Redesigning a nanobody against an Enterobacter kobei cytochrome

Our target was a cytochrome from Enterobacter kobei, or possibly one domain of it. The site was a largely helical surface, where the aromatic Phe34, Phe38 and Tyr39 and the greasy Met51, Ile91 and Leu92 lay alongside the polar Arg47, Asn48, Ser80, His84 and Thr87.

The target sequence: MNFEEMISALTPHREEVSIKGFKFYARPMTVQEFGEFFYAGKSEKDRNDLMILNCIQNEAGEKVFTDIEQISKLYTTVRSQLAHAVTKASILSDESPDETEKN

The starting nanobody: QVQLVESGGGLVQAGGSLRLSCAASGSISRINITGWYRQAPGKQRELVATIFGGRMTFYADSVKGRFTISRDNAKNTVYLQMNSLKPEDTAVYYCRHQEYLRGTWPDYWGQGTQVTVSS

Modelled complex:
């Protein structure tokens, strides 16, 4: 068993999102990014903006946004769709063995 | 809208123990991260411990082995058991609840509860 081949094969799928004919691709957050975006006690930057900045890509895998200011100019509905795609790719796409929802 | 009620703070001598509670009420998302942060006078607020979905815990290095976070899903309550308390643990402790709602992650903070550890 080649450990590095196994790690490469574990590359997750990106969540595709289409907004008014523009296509975006959300890769999941890494473990390190999740910690930085969610666990900081006082963050100078919004976690949803950080998710979009770091994880929203074009088809070729390049980051679409290069700074937070670009994200701040998005309409709130667009921003929510992009943040949702990152969340779906990171948390919702690969459920634990217990997939049964509780009240 | 989520409301958080913190309890369990107080004055304790070094080496003692306290248990903090954070009860969440209202409409609670199944996907949430709840935890404890603390802020001492003149310092920045810092992470103490978090619990994600009742399974995944994270602790600041300064509290590992002394503090334990847990969740009671039936009561929507998160606990922080604080053992072997030191004077440097003196701070206002805040419950933080982050949940997934309508595409984003809204944040909720409790009003804080004072923990004072005397030498």
């Amino acid at each position: 068993m080649n450990f590095e081949e196994m790690i490469s094969a574990l590359t997750p799928h990106r969540e595709e999102v289409s907004i008014k004919g523009f296509k975006f691709y959300a890769r999941p957050m890494t473990v390190q990014e999740f910690g930085e975006f969610f666990y900081a006690g006082k963050s100078e930057k919004d976690r949803n903006d950080l998710m979009i900045l770091n994880c929203i890509q074009n088809e070729a895998g390049e980051k679409v946004f290069t700074d937070i200011e670009q994200i701040s100019k998005l309409y709130t509905t667009v921003r929510s769709q992009l943040a949702h795609a990152v969340t779906k790719a990171s948390i919702l796409s690969d459920e634990s063995p217990d997939e049964t929802e509780k009240n | 809208q989520v409301q958080l009620v913190e309890s369990g703070g107080g004055l304790v001598q070094a080496g003692g123990s306290l248990r903090l509670s954070c009860a969440a009420s209202g409409s609670i998302s199944r996907i949430n991260i709840t935890g404890w942060y603390r802020q001492a006078p003149g310092k920045q607020r810092e992470l103490v411990a978090t619990i994600f979905g009742g399974r995944m815990t994270f602790y600041a290095d300064s509290v590992k082995g002394r503090f334990t976070i847990s969740r009671d899903n039936a009561k929507n309550t998160v606990y922080l058991q604080m053992n072997s308390l030191k004077p440097e643990d003196t701070a206002v402790y805040y419950c933080r609840h982050q949940e997934y709602l309508r595409g984003t992650w809204p944040d909720y903070w409790g009003q804080g509860t004072q923990v004072t550890v005397s030498s």

Residues are numbered sequentially along each chain, without an antibody numbering scheme, and every mutation was in the nanobody. Nothing here was measured: the structures and the effects on binding are a prediction model's presumably reasonable guesses.

1. We began with glutamine in place of Arg55, tryptophan in place of Tyr100 and methionine in place of Gly103. Arg55 had no steady partner. In CDR3, Tyr100 hydrogen-bonded to the target's His84 and lay against Thr87 and Leu92, while Gly103 made a backbone hydrogen bond with His84. The mutant was predicted to bind worse than the starting design. It could not be placed reliably, perhaps because larger side chains crowded that helix.

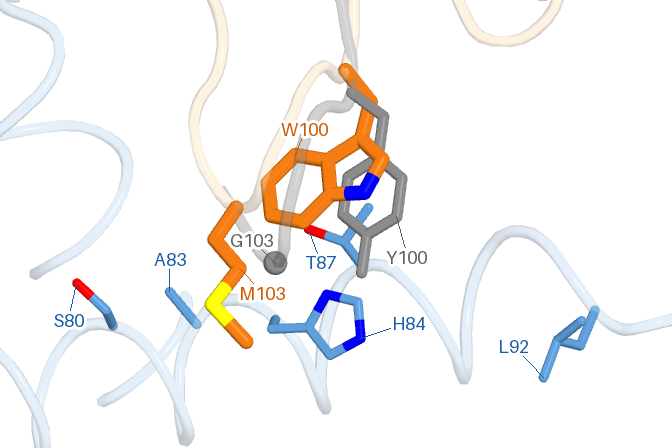
Tryptophan at 100 and methionine at 103 near His84, Thr87 and Leu92, with old side chains gray, new ones orange and target residues blue. Each close-up shows one of several predicted models, with close polar atoms joined by dashes; the text follows the consensus of the predictions, so the two can differ.

2. Next came threonine in place of Ile33, leucine in place of Arg55 and arginine in place of Tyr100. Ile33, in CDR1, rested on the target's Phe34, Phe38 and Tyr39. Weaker binding was predicted, with no dependable pose. Polar threonine may suit that aromatic cluster poorly.

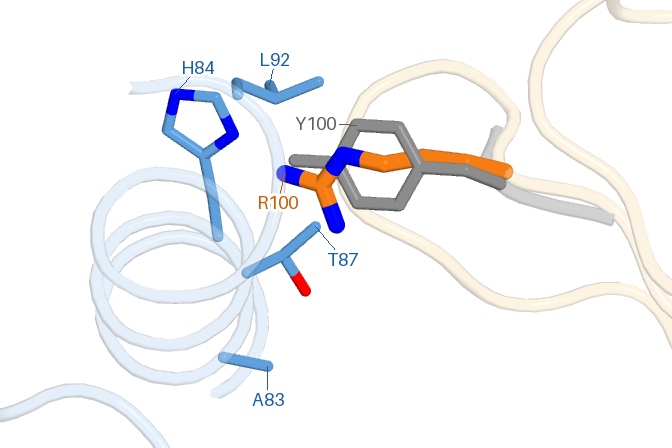
Arginine at 100, overlaid on the earlier pose, with the target's His84, Thr87 and Leu92.

3. This mutant had glutamate in place of Arg30, which formed a salt bridge with the target's Glu101, and tryptophan in place of Phe58, which touched its Tyr39. The pair was predicted to be deleterious. The pose was uncertain, though repulsion between the glutamates could have contributed.

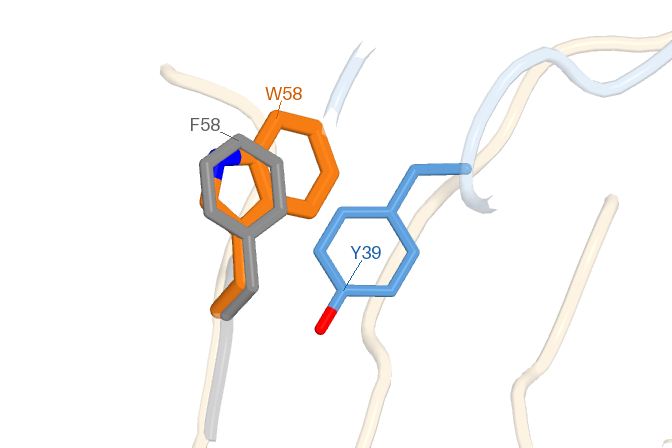
Tryptophan at 58, overlaid on the earlier pose, with the target's Tyr39.

4. Here threonine stood in place of both Tyr100 and Trp105, and serine in place of the uninvolved Arg102. Trp105 nestled among the target's Phe38, Arg47, Met51, Thr87 and Ile91, hydrogen-bonding to Thr87 and, through backbone, to Asn48. This mutant was predicted to bind worse. No clear arrangement emerged, and threonine presumably could not fill the indole ring's space.

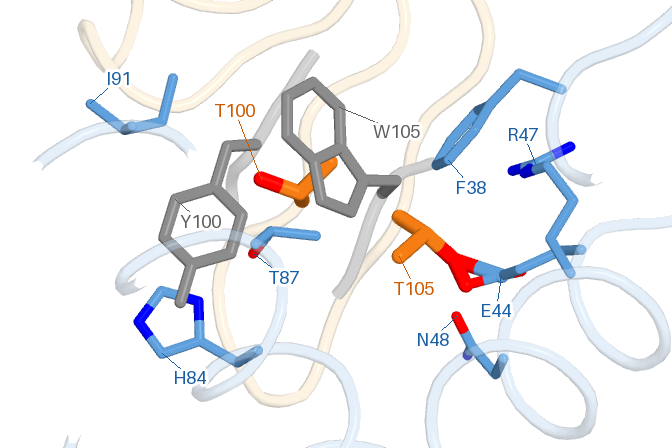
Threonines at 105 and 100 with the target's Phe38, Arg47, His84 and Thr87.

5. Valine then went in place of Trp105, with threonine in place of both Arg55 and Tyr100, altering the same CDR3 contacts. The prediction was for weaker binding, again without a trustworthy pose. Valine is hydrophobic but probably too small here.

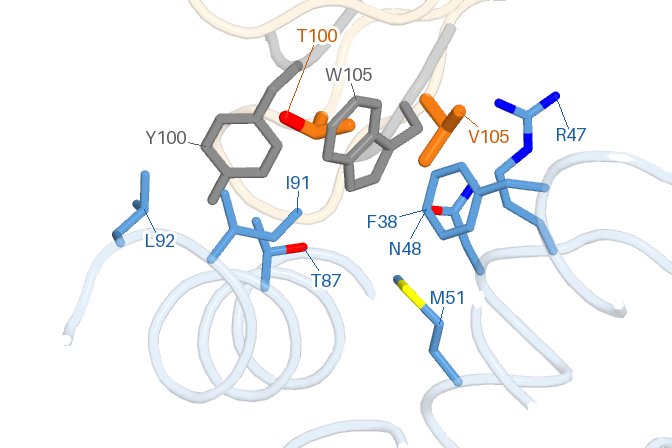
Valine at 105 and threonine at 100, overlaid on the earlier pose, with the target's Phe38, Met51 and Thr87.

6. We turned to leucine in place of Gly53, glutamine in place of Glu99 and leucine in place of Thr104. Only Thr104 had steady partners, the target's Asn48 and Ser80. This mutant was predicted to bind far more tightly and became the best design so far. Leu104 kept those partners and may have filled the space between them more fully, although Leu53 and Gln99, without lasting contacts, could have helped indirectly.

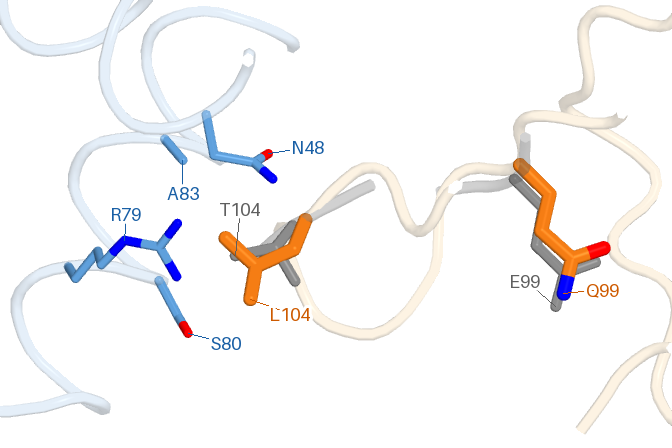
Leucine at 104 and glutamine at 99, with the target's Asn48, Ser80 and Ala83.

7. Onto that design went arginine in place of Ser29, alanine in place of Ile31 and asparagine in place of Tyr100. Ser29 was free, Ile31 grazed the target's Leu92, and Tyr100 still held His84, Thr87 and Leu92. Much weaker binding was predicted. Arg29 and Asn100 only brushed the target's Thr100 and Glu95, respectively, and Ala31 lost contact. The nanobody shifted, breaking Gly103's bond to His84, possibly for want of hydrophobic support.

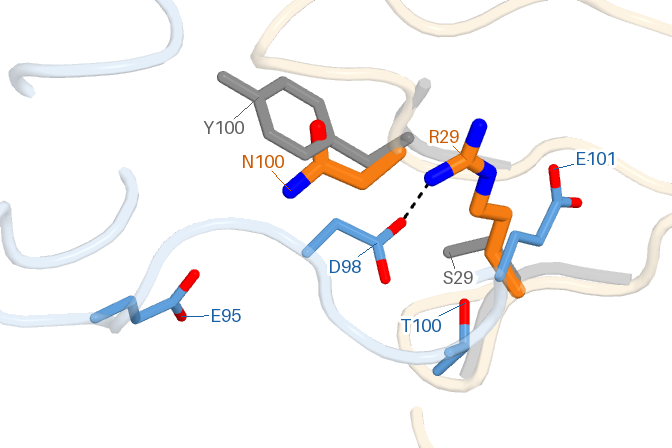
Asparagine at 100 and arginine at 29, with the old binder overlaid on the new pose, near the target's Glu95 and Thr100.

8. The next mutant carried alanine in place of Ile33, serine in place of Gln98 and phenylalanine in place of Trp105. All bordered the target's Phe38, with Gln98 hydrogen-bonding to its backbone and leaning on Arg47. The set was predicted to be strongly deleterious and yielded no credible pose. Shrinking these side chains together probably hollowed out the interface.

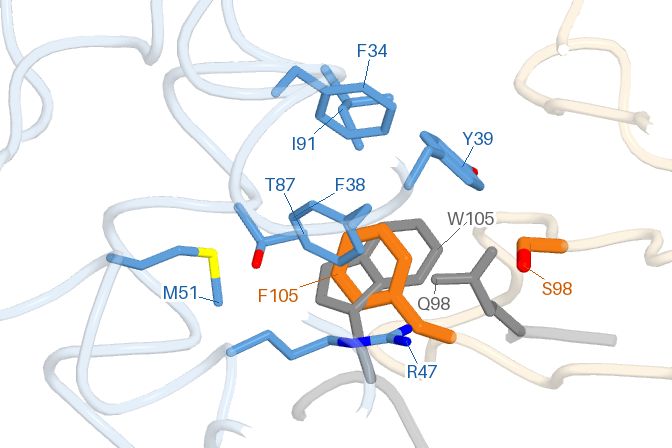
Phenylalanine at 105 and serine at 98 with the target's Phe38, Arg47 and Thr87.

9. We tried valine in place of Leu101, which had no steady contact, and glycine in place of Arg102, which skimmed the target's Ser80. The mutant was predicted to bind worse. Local contacts were unchanged, but Gln98 left the target's Arg47 and the nanobody's Arg96 switched backbone partners from Ala40 to Lys42. Glycine may have loosened the loop.

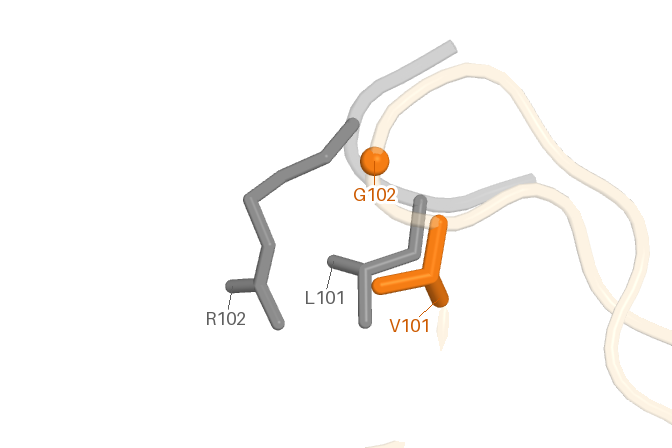
Glycine at 102 and valine at 101, with no target residue near enough to draw.

10. Then came valine in place of Ile33, aspartate in place of Gly103 and methionine in place of Leu104, at the contacts with the target's aromatic cluster, His84, and Asn48 and Ser80, respectively. Predicted binding was far worse. Val33 no longer reached Phe38, Asp103 still hydrogen-bonded to His84 but lost the backbone-to-backbone pairing, and Met104 merely grazed Glu44. Each loss may have mattered.

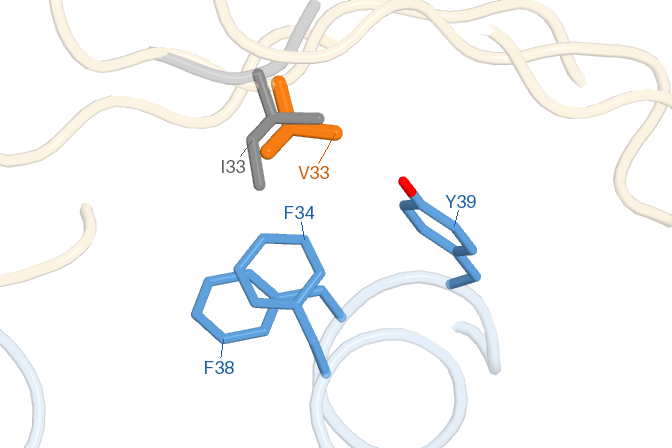
Valine at 33 with the target's Phe34, Phe38 and Tyr39.

11. This mutant put leucine in place of Phe52, phenylalanine in place of Gln98 and leucine in place of Tyr100. Phe52, in CDR2, touched the target's Ile91, while the others hydrogen-bonded to Phe38's backbone and His84, respectively. It was predicted to bind better and became the best design so far. Phe98 lay against Phe38 and Arg47, Leu100 retained Thr87, and Leu52 just reached Ile91. An aromatic ring between the target's phenylalanine and arginine plausibly outweighed the lost hydrogen bonds.

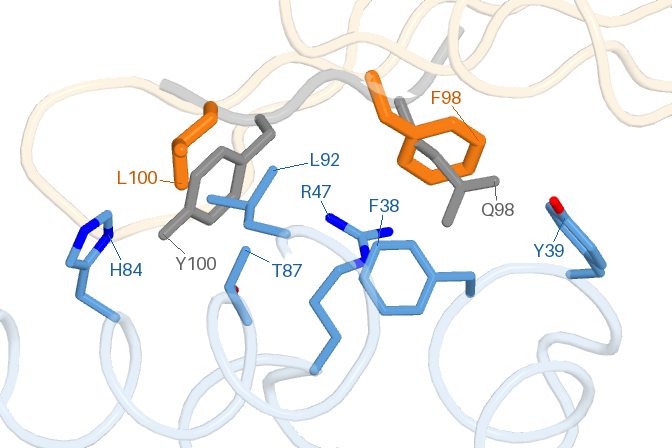
Leucine at 100 and phenylalanine at 98 with the target's Phe38, Arg47 and Thr87.

12. From there we tested leucine in place of Phe98, tyrosine in place of Gly103 and threonine in place of Leu104, which met the target at Phe38 and Arg47, His84, and Asn48 and Ser80, respectively. The mutant was predicted to bind far more weakly. Leu98 scarcely reached its partners, Tyr103 touched His84 without the backbone bond, and Thr104 moved to Glu44. The pose shifted and Trp105 lost Arg47, Asn48 and Met51, suggesting that its neighbors help seat it.

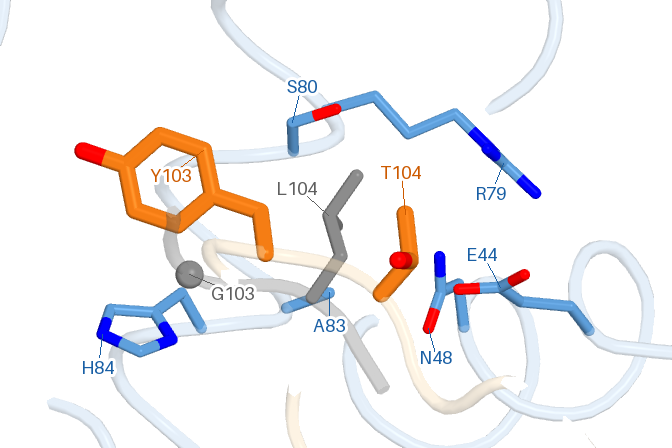
Tyrosine at 103 and threonine at 104 with the target's Glu44, Asn48 and His84.

13. Next were glycine in place of Arg30, by then without a steady partner, and histidine in place of Arg55, which brushed the target's Asp98. These were predicted to be deleterious. Neither new residue held the target, and Trp105 came off Arg47. Losing positive charge near the target's acidic tail is one possible explanation.

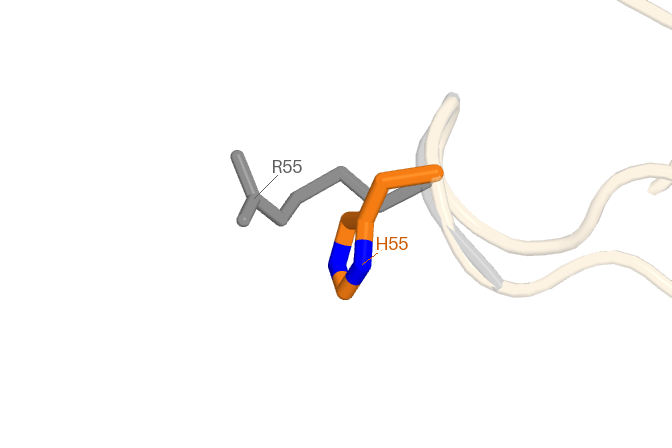
Histidine at 55, with the old binder overlaid on the new pose and no target residue within drawing range.

14. We then had phenylalanine in place of the unpaired Arg30, methionine in place of Leu104, beside the target's Asn48 and Ser80, and asparagine in place of Asp107, which formed a salt bridge with its Arg47. Far worse binding was predicted, and the pose was unresolved. Neutral asparagine cannot form that bridge, a likely part of the cost.

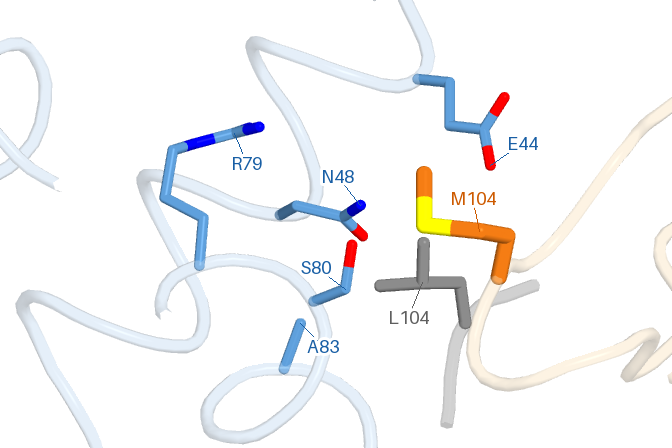
Methionine at 104 with the target's Glu44, Asn48 and Ser80.

15. This mutant had asparagine in place of Phe58 and valine in place of Leu101, neither then in steady contact with the target. It was predicted to bind more tightly and became the best design so far. The new residues made no lasting contacts either, so the interface does not explain the gain.

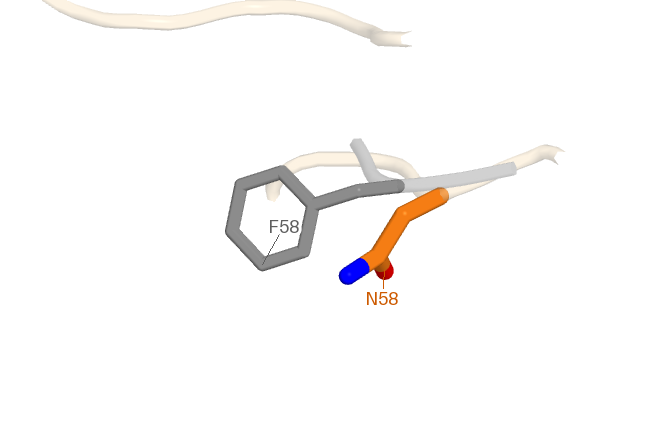
Asparagine at 58, with no target residue close enough to show.

16. To that design we added tyrosine in place of Leu52, threonine in place of Arg55 and isoleucine in place of Leu100. The leucines rested on the target's Ile91 and Thr87, respectively, and Arg55 was free. The outcome was much weaker predicted binding, with no reliable placement. Tyrosine's hydroxyl or isoleucine's branching may have fitted poorly.

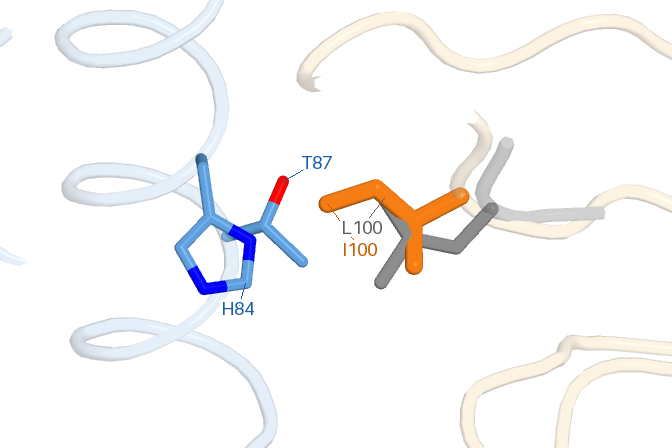
Isoleucine at 100 with the target's His84 and Thr87.

17. Another mutant combined tryptophan in place of Phe98, glutamine in place of Leu104 and asparagine in place of Asp107. Phe98 by then touched the target's Phe38, Tyr39 and Arg47, Leu104 its Asn48 and Ser80, and Asp107 its Arg47. This was predicted to be strongly deleterious. The pose was doubtful, perhaps because a larger ring and a lost charge both disturbed Arg47.

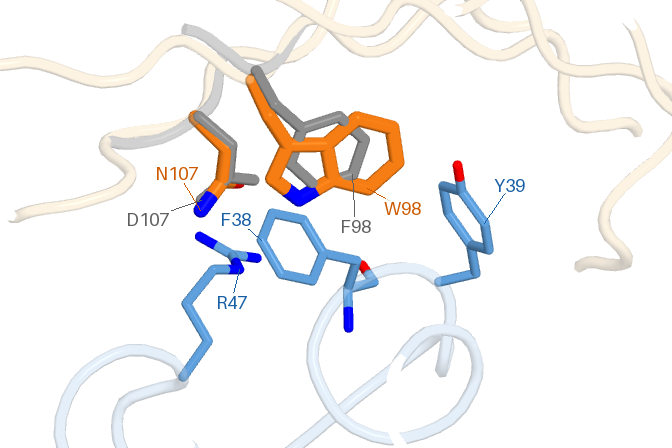
Tryptophan at 98 and asparagine at 107, overlaid on the earlier pose, with the target's Phe38, Tyr39 and Arg47.

18. We tried methionine in place of Ile33, on the target's aromatic cluster, and glycine in place of Arg96, which hydrogen-bonded to Phe38's backbone while sitting near the like-charged Arg47. The mutant was predicted to bind far worse and found no convincing pose. Lost packing or the lost bond apparently outweighed any relief from repulsion.

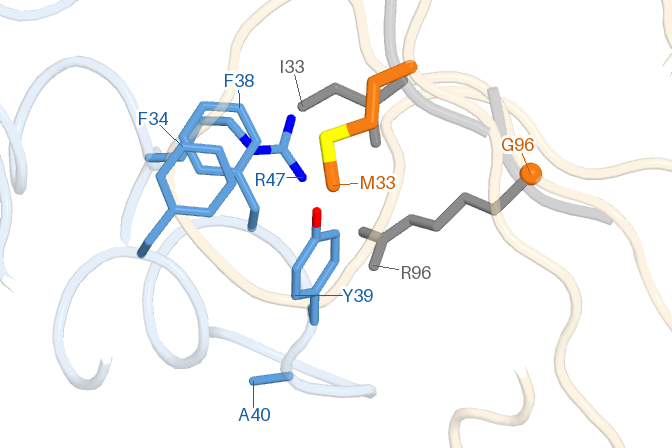
Methionine at 33 and glycine at 96, overlaid on the earlier pose, with the target's Phe38, Tyr39 and Arg47.

19. Here phenylalanine went in place of Arg96, the partner of the target's Phe38 backbone, and isoleucine in place of Leu104, beside its Asn48 and Ser80. Predicted binding fell sharply. Ile104 kept those contacts, but Phe96 made none, and Asp107 came near the target's like-charged Glu44. That points, tentatively, to the loss of Arg96.

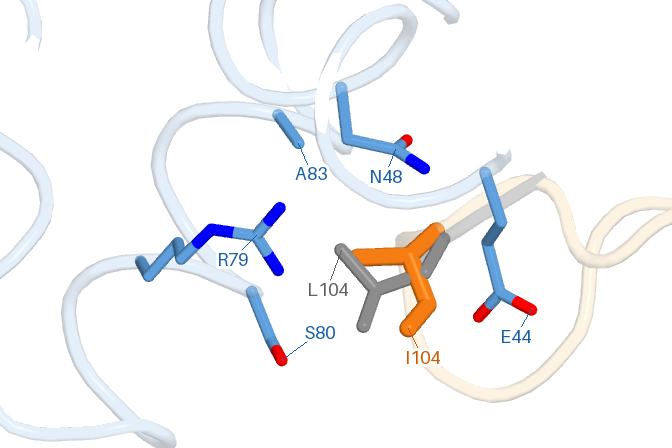
Isoleucine at 104 with the target's Glu44, Asn48 and Ser80.

The overall best was mutant 15, which also carried the mutations of mutants 6 and 11. It had a confidently modeled interface and was predicted to bind far better than the starting nanobody.

Its sequence: QVQLVESGGGLVQAGGSLRLSCAASGSISRINITGWYRQAPGKQRELVATILLGRMTNYADSVKGRFTISRDNAKNTVYLQMNSLKPEDTAVYYCRHFQLVRGLWPDYWGQGTQVTVSS

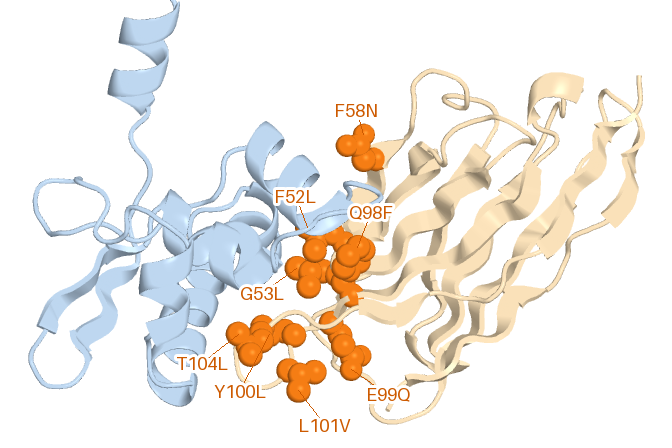
The final complex, with the target pale blue, the nanobody pale orange and the changed side chains as orange spheres.

So what does this target want? Mutations always came in groups, so each preference is an inference. The predictions favor a CDR3 built around Trp105, set among the target's Phe38, Arg47, Met51, Thr87 and Ile91. They favor phenylalanine at 98 against the target's Phe38, Tyr39 and Arg47, leucine at 104 between its Asn48 and Ser80, and glycine at 103 for the backbone bond to its His84. Around that core, the nanobody's Ile33 covers the aromatic cluster, Leu52 and Leu53 meet Ile91, and Leu100 meets Thr87. Its Asp107 pairs with Arg47, and its Arg96 bonds to Phe38's backbone.

The predictions argue against shrinking the side chains at 33 or 105, adding one at 103, or removing the charges at 96 and 107. Overall, they favor closely fitted hydrophobic side chains held in place by backbone hydrogen bonds and a salt bridge.